Engineer: The target is an HPt domain-containing protein from Nitrospirota: MQNSGDTAPEWLEGDKKLFSGIKNIFIKNVPSQMERLKDAFASNDISTIELLSHSIKGAAAMIGAMPLKEEAGKVEQAAMESDLDNARVCFEGMEREFKKTLSALQSS

The starting nanobody is: EVQLVESGGGQVETGGSLRLSCQASGSDFSTYDMAWFRQRPGKEREFVATIDSDDGSTTYGSSVKGRFTISRDNAKSTVYLQMNSLKPEDTAVYYCYAENSYGFSWGQGTQVTVSS

Predicted starting complex, target first:
Amino acid sequence: MQNSGDTAPEWLEGDKKLFSGIKNIFIKNVPSQMERLKDAFASNDISTIELLSHSIKGAAAMIGAMPLKEEAGKVEQAAMESDLDNARVCFEGMEREFKKTLSALQSS
Amino acid sequence: EVQLVESGGGQVETGGSLRLSCQASGSDFSTYDMAWFRQRPGKEREFVATIDSDDGSTTYGSSVKGRFTISRDNAKSTVYLQMNSLKPEDTAVYYCYAENSYGFSWGQGTQVTVSS
């Protein structure tokens, strides 16, 4: 069974101080990106939804949080297709994976 | 958002030094946490160094600590990587990375080749 956010990329596993610095970049910045994404959904701002989901997908890839990367990609794709209803559905999964990822980073 | 362009790469002998620069444009540089990554031949991209936007604190990979220094100049919208005591295993494409609460960006990469 996969746990989102608790698998570090192999290239990071041998250097906990460097990984700590990189996870701190995520912890510092991505929660605000998620809050802005929620605001973009509240205002039906599809272009901002696309932009922020793309950004969070990239940040998830950076730390090796593959489930979050995948869910952010679904939101991004739905926004690119102007399918706001589907984007909202996918966003629920993205929020769950974000919380798992954030919890895993803060406990390591 | 922010656009990043690296420069300063090239070929250098073992024991030599290089200074990489990453010029940022298109947004407020002072809000970005900055990092350098590298991709050595046949390896995945790895973290090299980070510098915090708020207090300027830095972190380094163990293979480069003591030899490499990350720094930033907010007035010039530039982050630097000073690389001293270079070794053949430092041969890689070096990438600049920026992230703040609005998004992220990667540079295009600059090649560093350290010859024996």

How does it sit?

Analyst: Numbering each chain sequentially, binder D33 in CDR1 and D52 and D54 in CDR2 form salt bridges with target K28. CDR3 lies across helices bearing target I25, N29, R36, S55 and M62, while framework F37 and F47 cover hydrophobic residues. All structures and outcomes here come from computing and comparing predicted interfaces, not from measurement.

Engineer: What about D33N with F104Y? Binder D33 touches target I25, K28 and N29; F104 rests against target H54, S55 and G58.

Analyst: The pair is expected to hurt, so the starting design stays. No reliable pose emerges, though neutralizing D33 plausibly weakens its attraction to K28.

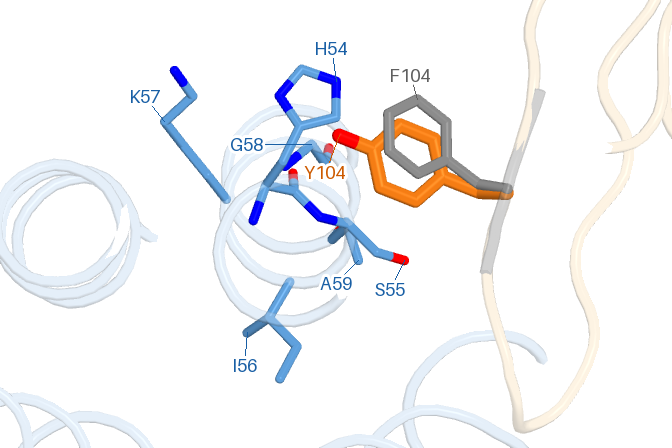
F104Y overlaid on the earlier pose near target H54, S55 and G58, with the old side chain gray, the new orange and the target blue. Each close-up shows one of several predicted models, with close polar atoms joined by dashes; the text follows the consensus of the predictions, so the two can differ.

Engineer: And Y102E with F104Q? Besides that phenylalanine, this replaces a tyrosine that packs and hydrogen-bonds with target R36.

Analyst: This is predicted to stabilize the complex and becomes the current lead. E102 lies against R36, and Q104 keeps S55 and G58 but leaves H54. An acid may suit the arginine, and a slimmer polar group the serine and glycine, but their contributions are not separated.

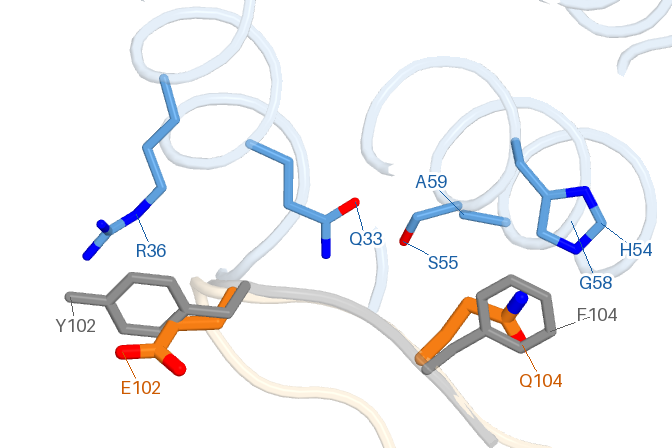
Y102E and F104Q beside target R36, H54, S55 and G58.

Engineer: D52W and S53F replace a salt bridge and a hydrogen bond to target K28. What follows?

Analyst: They are computed to be strongly unfavorable and are dropped. Placement is uncertain, but two bulky aromatics probably make poor substitutes for the lysine's polar partners.

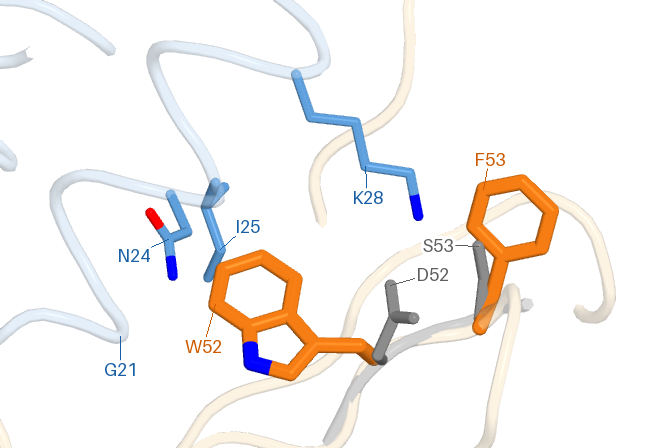
D52W and S53F overlaid on the earlier pose near target I25 and K28.

Engineer: How about D33K, at another bridge to K28, with T59I, where threonine touches target G21?

Analyst: These are expected to hurt badly, and the nanobody has no dependable pose. A lysine facing K28 would likely repel it; the isoleucine's share is unknown.

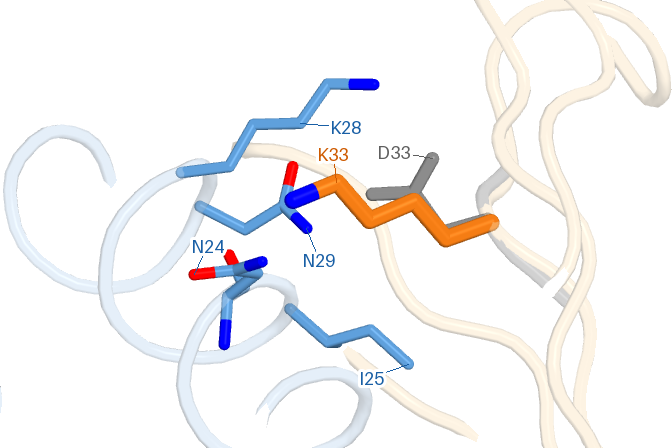
D33K overlaid on the earlier pose near target I25, K28 and N29.

Engineer: What do Y97W and S101G do? Binder Y97 meets target M62, and S101 makes a backbone hydrogen bond to target N29.

Analyst: They are predicted to destabilize the complex. W97 adds target I25 and G101 keeps the bond, but binder F37 and T50 lose their contacts with target I22 and G21, respectively. The larger ring may shift the fit, or glycine may loosen the loop.

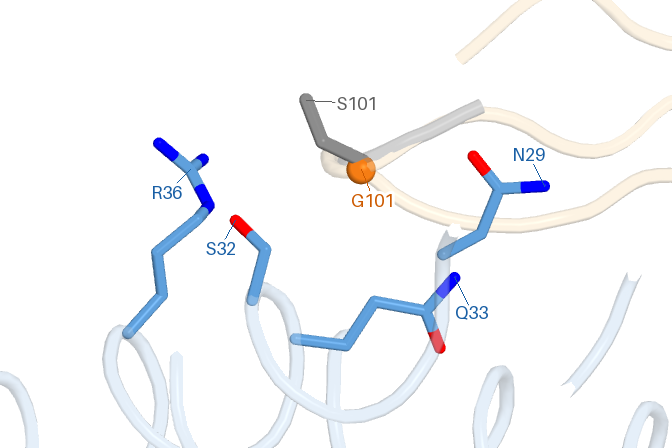
S101G near target N29, S32 and R36.

Engineer: Suppose two acids become amides, D52N and E99Q? D52 pairs with K28, and E99 lies against target I25 and N29.

Analyst: That is computed to be unfavorable. Q99 keeps the same neighbors, while N52 holds K28 by only a hydrogen bond. Losing that charge pair may outweigh a new salt bridge between binder E102 and target R36.

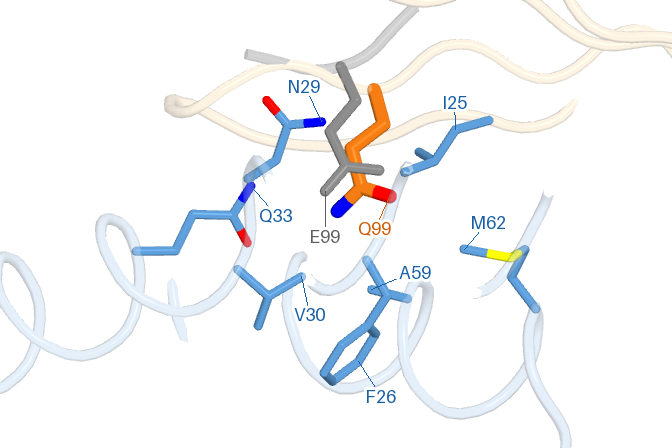
E99Q among target I25, N29, V30 and A59.

Engineer: And D33Y with T50I? D33 bridges to K28, while binder T50 sits against target G21 and I25.

Analyst: A large destabilization is predicted. Without a trustworthy pose, I can only infer that lost charge and added bulk fit poorly against this helix.

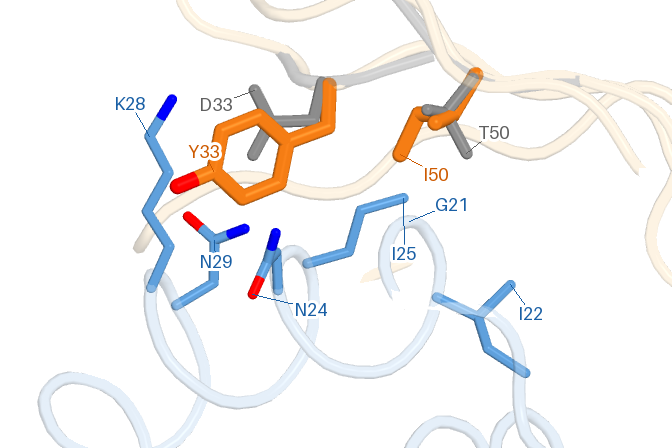
D33Y and T50I overlaid on the earlier pose near target G21, I25 and K28.

Engineer: T50Y with D52Q alters that same threonine and the D52 bridge to K28. How does it fare?

Analyst: It is expected to hurt severely, leaving the binding arrangement unresolved. Tyrosine may crowd the helix at G21, and glutamine cannot supply the acid's charge.

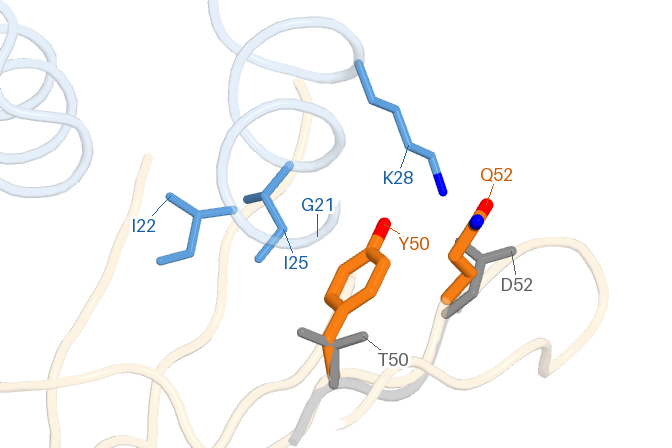
T50Y and D52Q near target G21, I25 and K28.

Engineer: What about D33L and T50S, where both original residues touch target I25 and D33 also holds K28 and N29?

Analyst: This round is computed to be highly unfavorable, with no settled pose. Leucine could suit I25 in principle, but offers K28 and N29 no polar partner. Serine may also give up packing from threonine's methyl group.

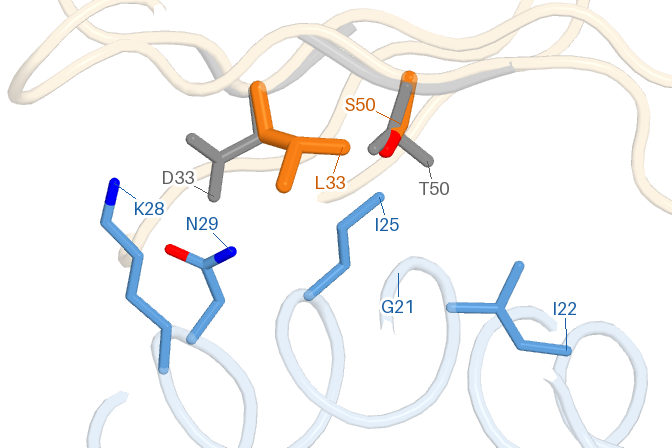
D33L and T50S overlaid on the earlier pose near target I25, K28 and N29.

Engineer: How do Y97D and S101F compare, at the M62 contact and the backbone bond to N29?

Analyst: They are expected to hurt. Both contacts persist, so these do not explain the result. One possibility is the cost of placing a charge beside hydrophobic M62.

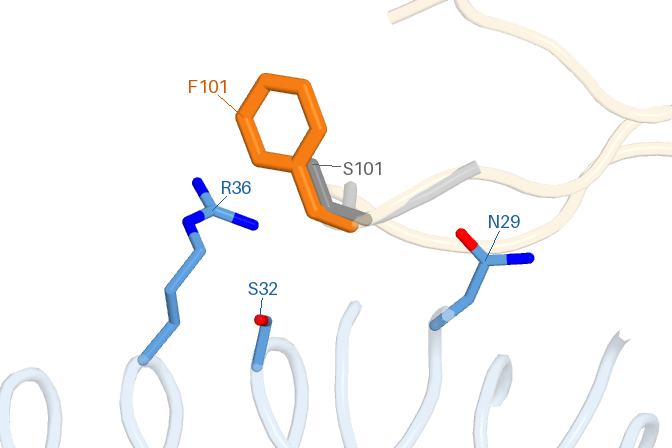
S101F near target N29, S32 and R36.

Engineer: And Y97H with G103A? Y97 leans on M62, while binder G103 just grazes target Q33 and S55.

Analyst: The complex is predicted to be greatly destabilized, and new contacts cannot be assigned reliably. Histidine may cover M62 less well, or the loop may need glycine's backbone freedom.

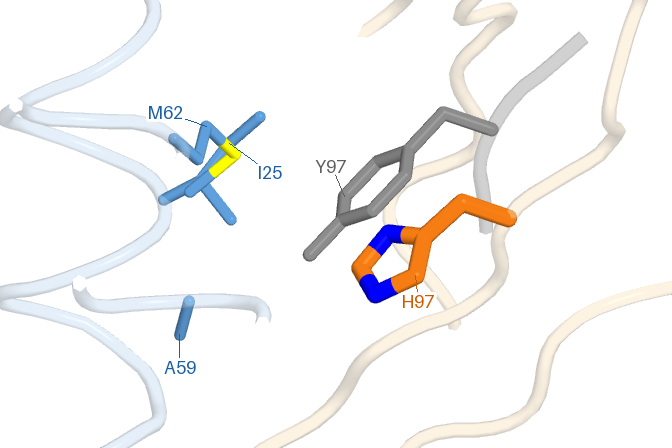
Y97H near target I25, A59 and M62.

Engineer: Y97F removes a hydroxyl at the M62 contact, and E102Y restores tyrosine where glutamate touches R36. What happens?

Analyst: Together they are computed to be unfavorable. F97 touches target I25 instead of M62, and Y102 still rests on R36. This fits a preference for glutamate at 102, although the altered contact at 97 could equally be responsible.

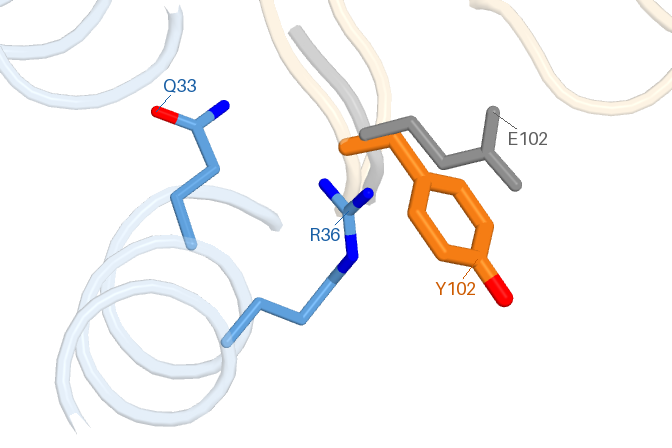
E102Y beside target Q33 and R36.

Engineer: What of D52E and D54F? Both aspartates form salt bridges with K28.

Analyst: These changes are expected to hurt greatly, and no convincing pose results. Glutamate keeps its charge but may be too long, while phenylalanine removes an acid altogether.

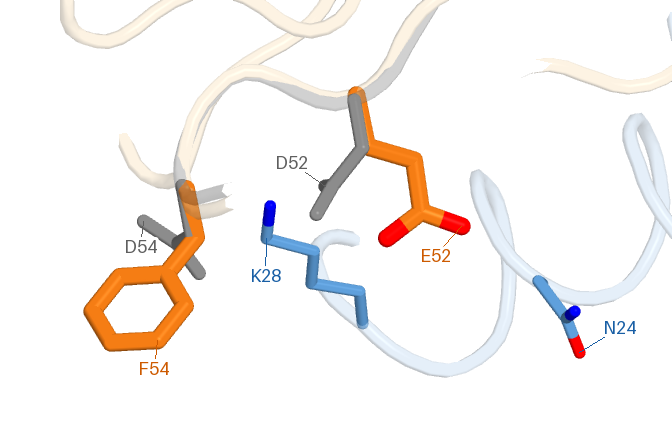
D52E and D54F overlaid on the earlier pose near target N24 and K28.

Engineer: And D33Y together with Y97H, at the K28 bridge and the M62 contact?

Analyst: The combination is predicted to destabilize the complex sharply, with its geometry uncertain. Each change also appears in another poor pair, which casts suspicion on both without isolating either.

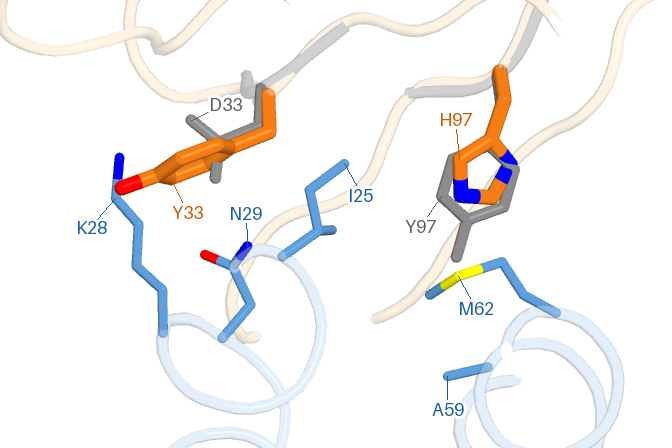
D33Y and Y97H overlaid on the earlier pose near target K28 and M62.

Engineer: How about S53T and T59N? S53 hydrogen-bonds to K28, and T59 touches G21.

Analyst: The computed effect is roughly neutral, so the current lead still carries only Y102E and F104Q. N59 keeps G21, while T53 hardly reaches K28. The serine's hydrogen bond seems less important than the neighboring salt bridges.

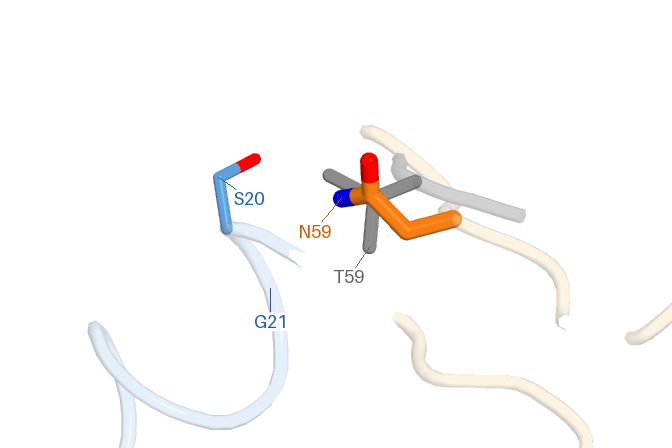
T59N beside target S20 and G21.

Engineer: What about E99M with S101Q? E99 lies against I25 and N29, and S101 has its backbone bond to N29.

Analyst: They are expected to help substantially, and this becomes the current lead. M99 keeps both neighbors and reaches target V30 and A59. Q101 retains the bond and adds target S32. Methionine probably fills a largely hydrophobic site without burying a charge, though glutamine may share the credit.

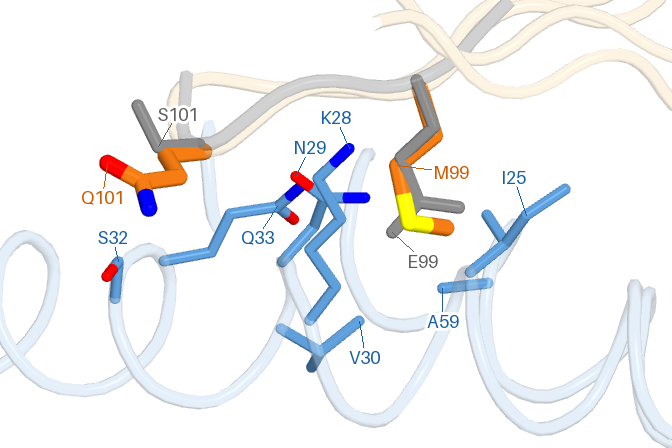
E99M and S101Q among target I25, N29, V30, S32 and A59.

Engineer: Which design is best overall?

Analyst: The one carrying E99M, S101Q, Y102E and F104Q: EVQLVESGGGQVETGGSLRLSCQASGSDFSTYDMAWFRQRPGKEREFVATIDSDDGSTTYGSSVKGRFTISRDNAKSTVYLQMNSLKPEDTAVYYCYAMNQEGQSWGQGTQVTVSS

Its complex is predicted to be far more favorable than the starting one, with moderate confidence in the modelled interface.

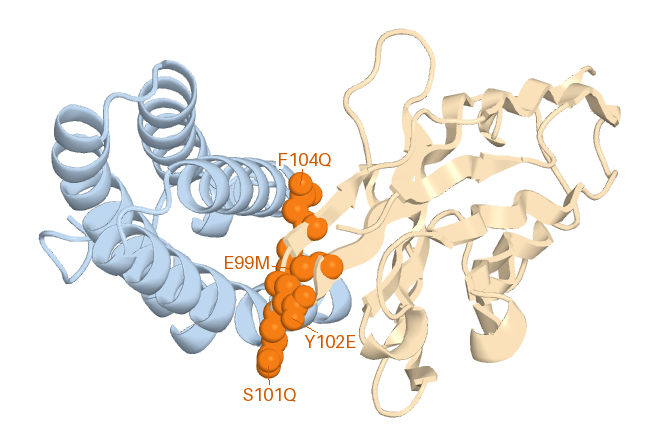
The final complex, with the target pale blue, the binder pale orange and the changed side chains as orange spheres.

Engineer: So what does this target want from a binder?

Analyst: The predictions favor aspartates at binder 33, 52 and 54 around target K28, with a compact threonine at 50 against G21 and I25. They favor hydrophobic cover for target I22, I25, A59 and M62, supplied by binder F37, F47, Y97, M99 and W106. Further along CDR3, they favor glutamines at 101 and 104 near target S32 and S55, glycine at 103, and tentatively glutamate at 102, although its R36 contact is absent from the final model.

Binder 53 and 59 appear to tolerate modest polar changes. Avoid neutralizing or reversing the charges around K28, adding bulk at 50, or replacing Y97. Because every round pairs two changes, these single-position preferences remain inferences.